# Nanobody replacements against a cold shock domain protein

An exposed phenylalanine, one of four on neighbouring strands, sat in the middle of the binding site on the target, a cold shock domain-containing protein from Terriglobia. All structures and outcomes described here were computed, by predicting each complex and assessing its interface, and none was measured.

Target sequence: MPAGEQGGSVVTYFEAKGFGFLRPDDGGRDIFFHVSRLTEGLATELRPGTRVLYELGMDRTGKMAASSVRIAPAE

Starting nanobody: QLQLVESGGGLVQAGGSLRLSCTASGSADIMGWFRQGPGKEREFVAVISDDSSIIYYVDSVKGRFTISRDNAKNTLYLQMNSLKSEDTAVYYCAAIRFTRSDYQWYWGKGTRVTVSS

In silico complex, binder last:
Amino acid sequence: MPAGEQGGSVVTYFEAKGFGFLRPDDGGRDIFFHVSRLTEGLATELRPGTRVLYELGMDRTGKMAASSVRIAPAE
Amino acid sequence: QLQLVESGGGLVQAGGSLRLSCTASGSADIMGWFRQGPGKEREFVAVISDDSSIIYYVDSVKGRFTISRDNAKNTLYLQMNSLKSEDTAVYYCAAIRFTRSDYQWYWGKGTRVTVSS
């Protein structure tokens, strides 16, 4: 799969543990993310429905996790 | 190093039940189950935090699967009820250890579950 940013939205974020799941815009499987990979935006913005841009991991999780995630700019 | 060993896979008829176990060699912040069906990529099934206060399921198994853990035995369970043919997969135990600024995954070798019609 080619690398690059994809669009999605937060399904849930568990603040106490710093992880959550996002749903790809294309309707794929829920993707794990950890707040340590948040590159833009504040963790307090991570709520159900928050728009994000993310990249999939290439090796450590076999594309089951976001290697980076950022809060999408408002329109 | 954290070692994870799954057991409990097998052949079961649709509508049936199966219980998977995973024994860990030590503790982890998050444990969970992932699965890989024939010709598919590995996908998330369920996770549980170390104190069981956070439990999350993929929509397709919610209400049918129950994840639990026994910390005294470092053992993770997945009770699978009302099994469907689409649940056929190799099921992998997974664990995550959080570090100060990142996290690390650990994986078992998997246990095969086959659901026949």
């Amino acid at each position: 799969m080619p690398a690059g940013e994809q669009g999605g939205s937060v399904v849930t974020y568990f603040e106490a543990k710093g992880f959550g799941f996002l749903r790809p815009d294309d309707g794929g499987r829920d993707i794990f993310f950890h707040v340590s990979r948040l590159t833009e935006g504040l963790a307090t913005e991570l709520r159900p429905g928050t728009r994000v841009l993310y990249e999939l991991g290439m090796d450590r999780t076999g594309k089951m996790a976001a290697s980076s995630v950022r809060i999408a700019p408002a329109e | 190093q954290l070692q994870l060993v799954e057991s409990g896979g097998g052949l079961v008829q649709a509508g049936g039940s199966l219980r998977l176990s995973c024994t860990a060699s030590g503790s982890a912040d998050i444990m969970g189950w992932f699965r890989q069906g024939p010709g598919k990529e590995r996908e998330f099934v369920a996770v549980i935090s170390d104190d069981s206060s956070i439990i999350y399921y993929v929509d397709s198994v919610k209400g049918r699967f129950t994840i639990s853990r026994d910390n005294a035995k470092n053992t993770l369970y997945l009770q699978m009820n009302s099994l469907k043919s689409e649940d056929t997969a190799v099921y992998y135990c997974a664990a995550i250890r959080f570090t100060r600024s990142d996290y690390q995954w650990y994986w078992g070798k998997g246990t095969r579950v086959t659901v026949s019609s």

Residues are numbered sequentially along each chain, not by an antibody scheme. The target's Phe32 formed an aromatic face with Phe14, Phe19 and Phe21, bordered by His34 and the basic Lys17, Arg23, Arg29 and Arg37. Every replacement was made in the binder, and the starting nanobody was the first running best.

Variant 1. Serine 101 to aspartate and glutamine 104 to arginine left predicted affinity about level, and neither was kept. Position 101 only grazed target Ser36 before and after, and position 104 had no lasting contact, so the new charges probably had little to act on.

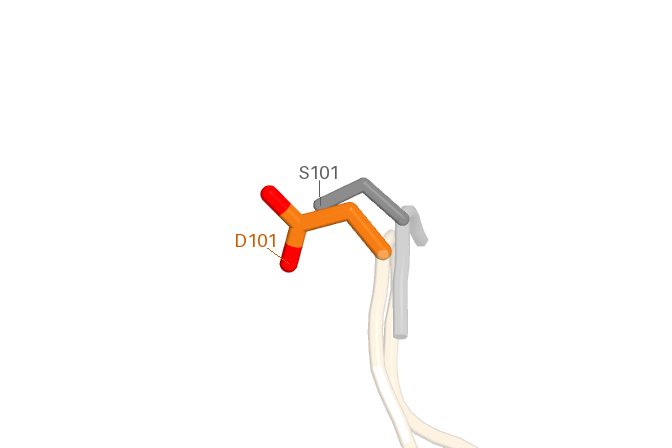
Serine 101 to aspartate, with the old side chain gray and the new one orange; target residues, blue in close-ups, are too distant to appear here. Each close-up shows one of several predicted models, with close polar atoms joined by dashes; the text counts only contacts that most of the models share.

Variant 2. With aspartate 50 to tyrosine and isoleucine 96 to phenylalanine, predicted affinity fell sharply. Asp50 had formed a salt bridge with target Lys17, and Ile96 had rested against target Phe32. The variant could not be placed reliably, so lost charge pairing and crowding were only possible causes.

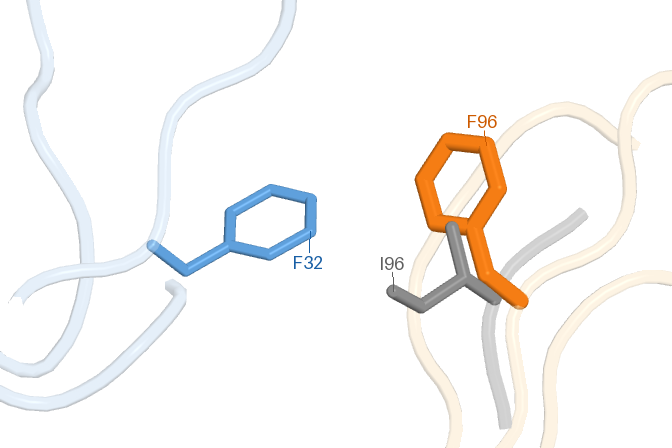
Isoleucine 96 to phenylalanine beside target Phe32, with the variant laid onto the earlier design's pose.

Variant 3. Isoleucine 54 to tyrosine and phenylalanine 98 to histidine gave a large predicted loss. Ile54 had nestled among target Phe14, Lys17 and Phe19, while Phe98 had met Lys17 and His34. No dependable pose emerged; tyrosine may have been too bulky, or histidine too polar.

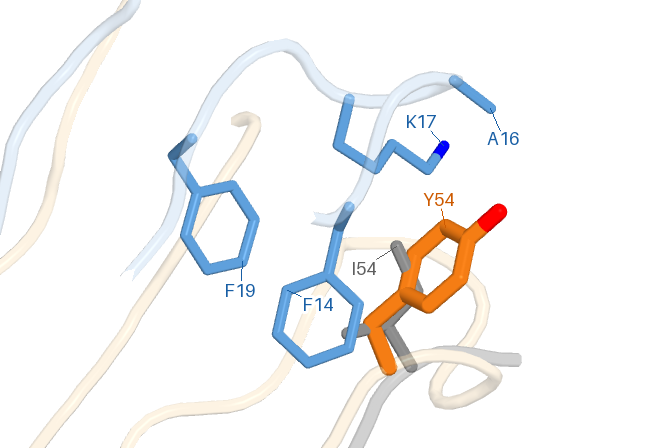
Isoleucine 54 to tyrosine, with target Phe14, Lys17 and Phe19.

Variant 4. After isoleucine 30 to threonine and aspartate 102 to leucine, the modelled interaction got much weaker. The pair put a polar group where Ile30 had touched target Phe19 and removed the charge facing target Arg37. Either could have mattered, but the new binding geometry was uncertain.

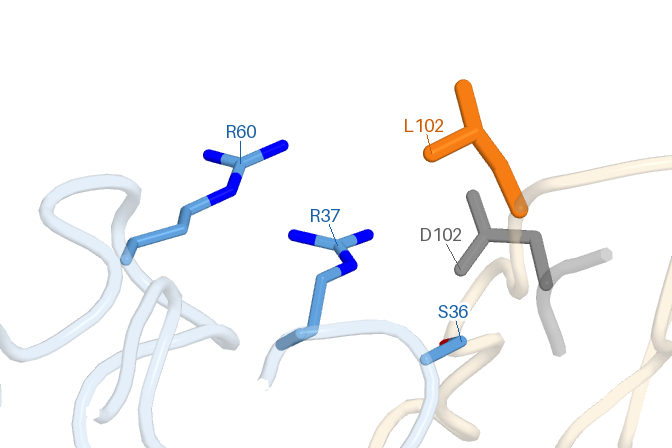
Aspartate 102 to leucine, with target Ser36, Arg37 and Arg60.

Variant 5. Valine 47 to tyrosine and phenylalanine 98 to tryptophan made predicted affinity fall steeply. Val47 had fitted against target Phe19 and Phe21, and Phe98 against Lys17 and His34. Larger rings may have held the surfaces apart, although there was no trustworthy pose to check.

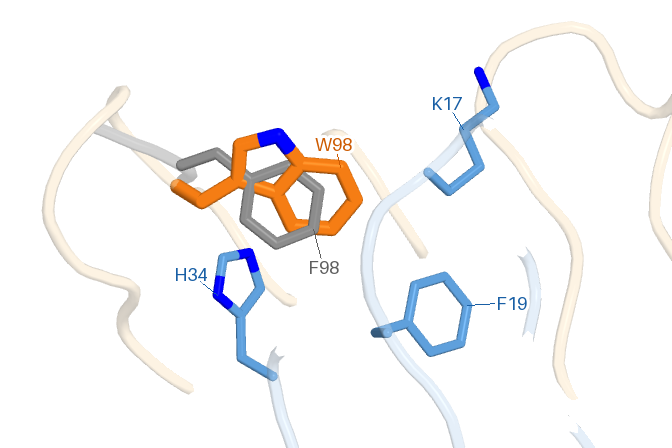
Phenylalanine 98 to tryptophan, with target Lys17, Phe19 and His34.

Variant 6. Aspartate 102 to glutamate and tyrosine 103 to glutamine brought a predicted loss. Glutamate kept the charge but lost the salt bridge to target Arg37. Tyr103 had covered target Phe32, His34 and Arg37, whereas glutamine reached only His34. New contacts elsewhere, including a salt bridge from binder Asp51 to target Lys17, apparently did not compensate.

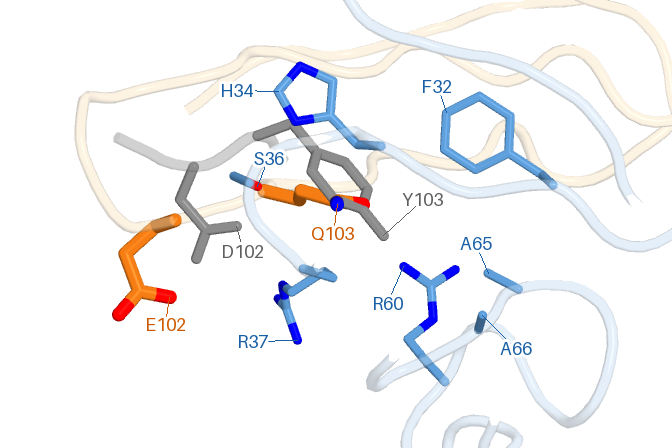
Tyrosine 103 to glutamine and aspartate 102 to glutamate, with target Phe32, His34 and Arg37.

Variant 7. With serine 101 to arginine and tyrosine 103 to histidine, the modelled interaction became far weaker. The binder's placement was unclear. Histidine offered less surface for target Phe32, His34 and Arg37, and arginine, replacing a serine beside target Ser36, may have been repelled by Arg37.

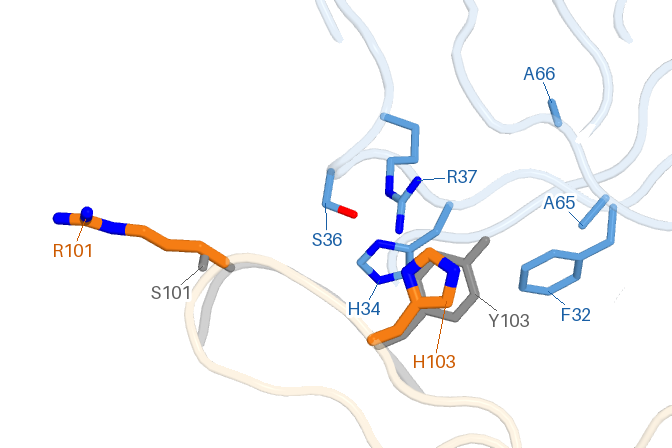
Tyrosine 103 to histidine and serine 101 to arginine, with target Phe32, His34, Ser36 and Arg37.

Variant 8. Aspartate 29 to asparagine and aspartate 102 to asparagine lowered predicted affinity. Binder position 29 had no lasting contact in either form. At 102, the salt bridge to target Arg37 became a hydrogen bond, a plausible cost, though binder Val47 also lost target Phe19 while binder Asp51 gained a salt bridge to Lys17.

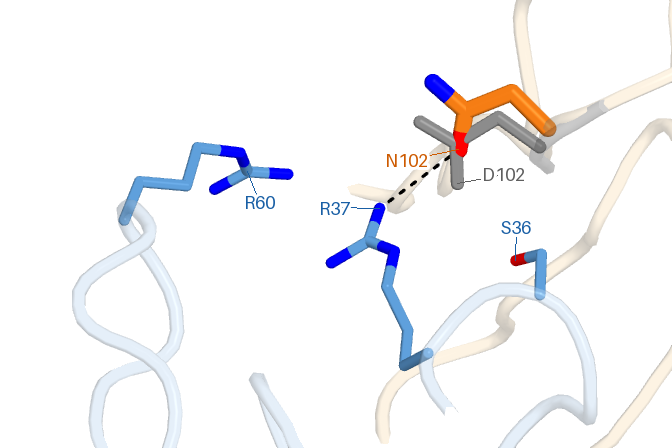
Aspartate 102 to asparagine, with target Ser36, Arg37 and Arg60.

Variant 9. With glutamine 104 to arginine and tryptophan 105 to phenylalanine, predicted affinity rose, and this became the running best. Position 104 still lacked a stable partner, and Phe105 lay against target Phe32 as tryptophan had. The smaller ring may have fitted better, since Arg104 had brought no evident benefit in variant 1, but neither replacement was tested alone.

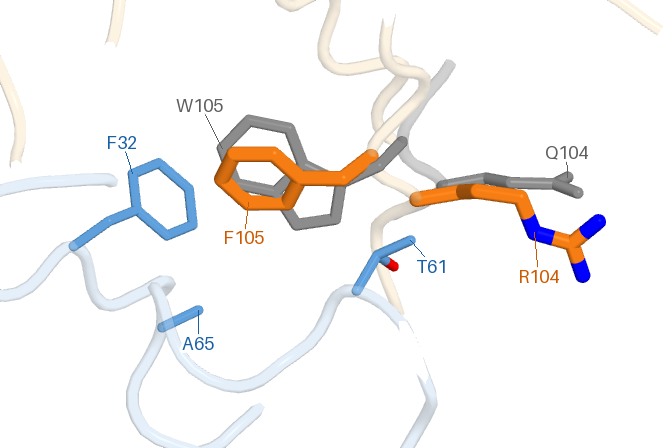
Tryptophan 105 to phenylalanine and glutamine 104 to arginine, with target Phe32, Thr61 and Ala65.

Variant 10. Aspartate 50 to isoleucine and tyrosine 103 to glutamine produced a large predicted loss. No reliable complex was obtained, perhaps because the binder gave up both its charge partner for target Lys17 and its ring over target Phe32, His34 and Arg37.

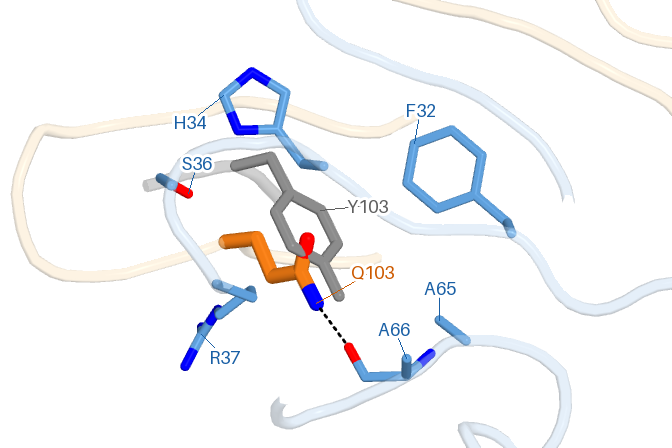
Tyrosine 103 to glutamine, with target Phe32, His34 and Arg37.

Variant 11. After isoleucine 30 to leucine and tyrosine 56 to asparagine, predicted affinity fell far below the running best. Tyr56 had spanned target Val11, Thr12, Phe14 and Phe21 and hydrogen-bonded to target Asp30. Losing that broad ring seemed a likelier cause than the conservative replacement beside target Phe19, though the pose was unresolved.

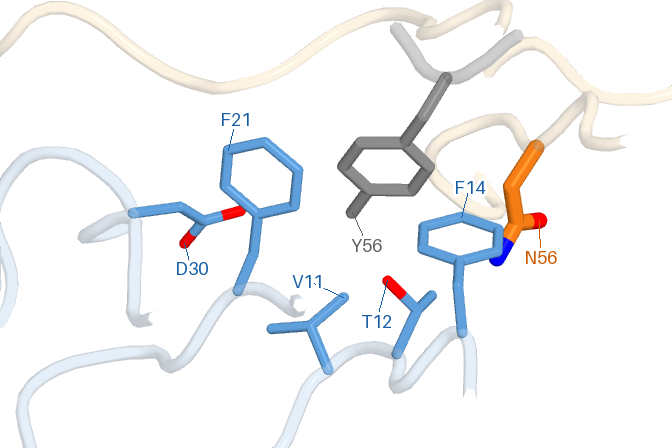
Tyrosine 56 to asparagine, with target Val11, Thr12, Phe14, Phe21 and Asp30.

Variant 12. Phenylalanine 98 to tryptophan and aspartate 102 to glycine left the modelled interaction essentially unchanged, and the running best stood. Phe98 by now touched target Lys17, Phe19 and His34, and tryptophan kept the last two. Glycine gave up the salt bridge to target Arg37, so that bridge was either dispensable or compensated. The tolerance of tryptophan here pointed toward Tyr47 as the trouble in variant 5.

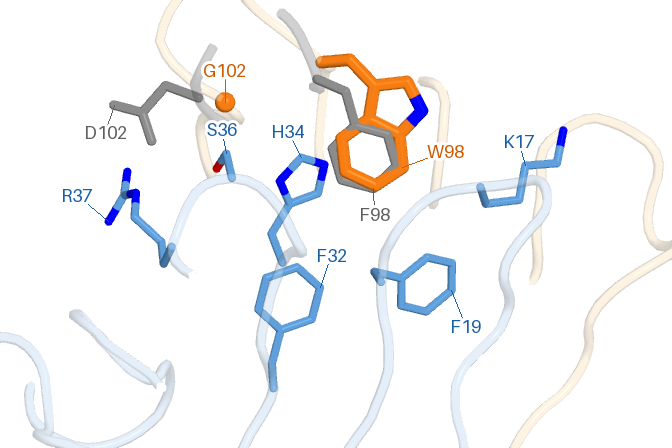
Phenylalanine 98 to tryptophan and aspartate 102 to glycine, with target Lys17, Phe19, His34 and Arg37.

Variant 13. Phenylalanine 98 to leucine and serine 101 to aspartate gave a predicted gain, and both were carried forward. Leu98 touched only target Lys17, and binder Val47 lost target Phe19, so the packing contacts did not explain the result. Asp101 skimmed target Ser36 and Arg37 and may have added some electrostatic attraction, although it had shown no benefit in variant 1.

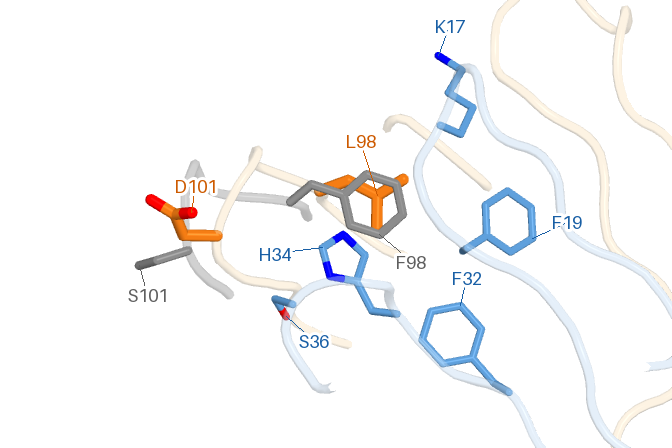
Phenylalanine 98 to leucine and serine 101 to aspartate, with target Lys17, Phe19, His34 and Ser36.

Variant 14. With isoleucine 30 to methionine and leucine 98 to tyrosine, the modelled interaction got much weaker. Ile30 had leaned on target Phe19, and Leu98 on target Lys17. Two longer side chains may have crowded this edge of the site, but their positions could not be predicted with confidence.

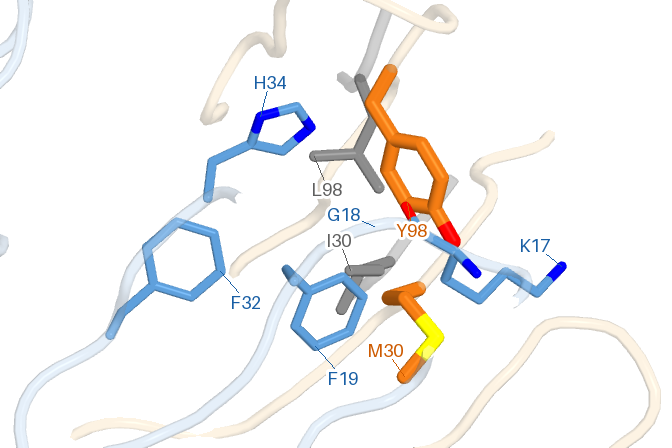
Leucine 98 to tyrosine and isoleucine 30 to methionine, with target Lys17, Phe19, Phe32 and His34.

Variant 15. After isoleucine 30 to leucine and tyrosine 103 to phenylalanine, the modelled interaction got stronger, giving a new running best. The partners stayed the same: target Phe19 for position 30, and target Phe32, His34, Arg37 and Ala65 for position 103. The tyrosine hydroxyl thus seemed unnecessary, but the contacts did not reveal whether its removal or leucine's different branching helped.

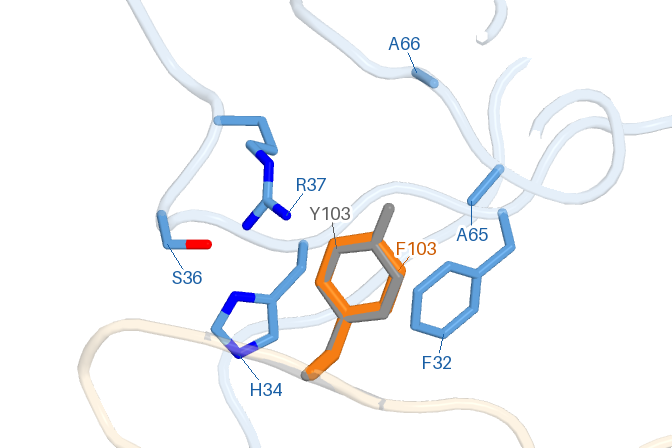
Tyrosine 103 to phenylalanine, with target Phe32, His34, Arg37 and Ala65.

Variant 16. Leucine 98 to phenylalanine and phenylalanine 103 to tyrosine, both returns to starting residues, caused a large predicted loss. Position 103 kept its partners and Phe98 regained target Phe19 and His34, but the backbone hydrogen bond between binder Thr99 and target His34 disappeared. The added bulk may have shifted the loop, outweighing the extra packing.

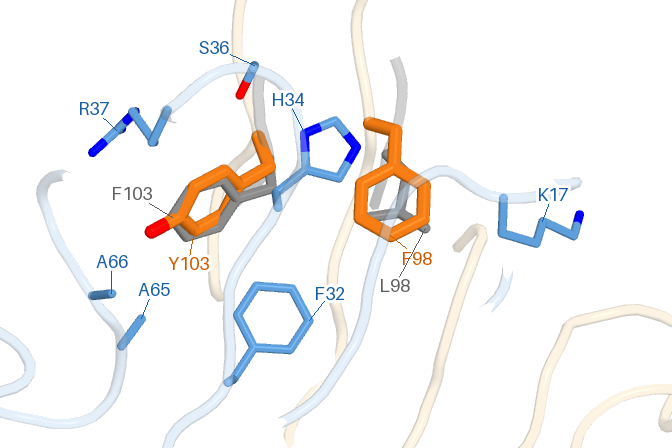
Phenylalanine 103 to tyrosine and leucine 98 to phenylalanine, with target Lys17, Phe32, His34 and Arg37.

Variant 17. With aspartate 50 to isoleucine and isoleucine 54 to glutamate, predicted affinity fell. Ile50 found no lasting contact, while Glu54 took over the salt bridge to target Lys17, keeping Phe14 but losing Phe19. Binder Thr99 also lost its backbone hydrogen bond to target His34. Moving the charge apparently did not repay the lost hydrophobic contact.

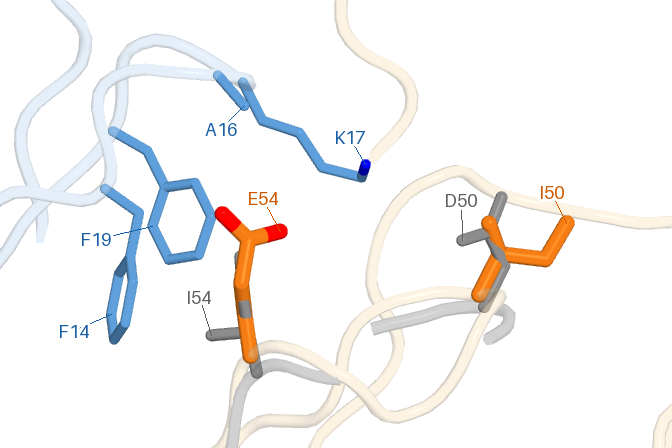
Isoleucine 54 to glutamate and aspartate 50 to isoleucine, with target Phe14, Lys17 and Phe19.

Variant 18. Serine 49 to arginine and aspartate 102 to methionine led to a steep fall in predicted affinity. Ser49 had brushed target Lys17, and Asp102 had paired with target Arg37. Adding positive charge and removing negative charge probably suited this basic rim poorly, though the complex was too uncertain to show it.

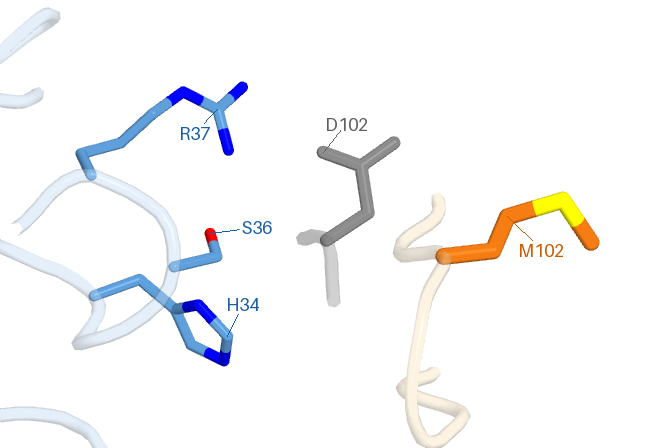
Aspartate 102 to methionine near target His34, Ser36 and Arg37, with the variant laid onto the earlier design's pose.

Variant 15 was the best overall, with a confidently modelled interface and a large predicted gain over the start. It carried Leu30, Leu98, Asp101, Phe103, Arg104 and Phe105.

Final nanobody: QLQLVESGGGLVQAGGSLRLSCTASGSADLMGWFRQGPGKEREFVAVISDDSSIIYYVDSVKGRFTISRDNAKNTLYLQMNSLKSEDTAVYYCAAIRLTRDDFRFYWGKGTRVTVSS

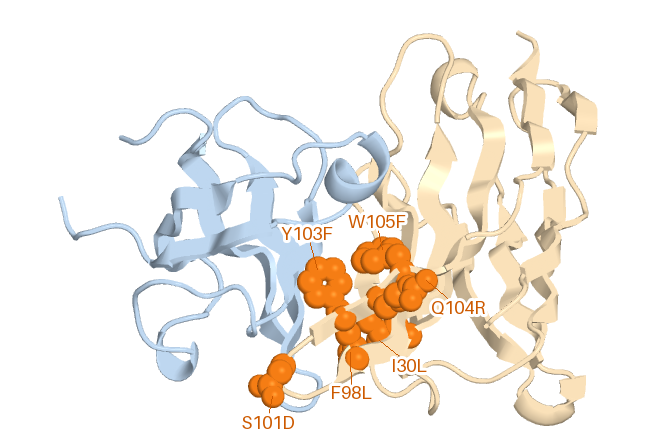
The whole final complex, with the target pale blue, the binder pale orange and the side chains that differ from the start as orange spheres.

The predictions favored a binder that covered the target's aromatic face with closely fitting hydrophobic side chains, although paired replacements left each position's preference an inference. Aliphatic residues suited binder positions 30, 47, 54, 96 and 98, facing the four target phenylalanines and Lys17. Rings were favored elsewhere: tyrosine at 56 across target Phe14 and Phe21, and phenylalanine at 103 and 105 against target Phe32.

Around the rim, the predictions favored acidic partners for the target's basic residues. Every variant that replaced binder Asp50, the partner of target Lys17, showed a predicted loss. Aspartate also suited position 102 opposite target Arg37, where only the variant with glycine broke even. The predictions argued against added bulk at binder positions 47, 54 and 96, smaller polar residues at 56 and 103, arginine at 49 or 101, and replacements that cost binder Thr99 its backbone hydrogen bond to target His34.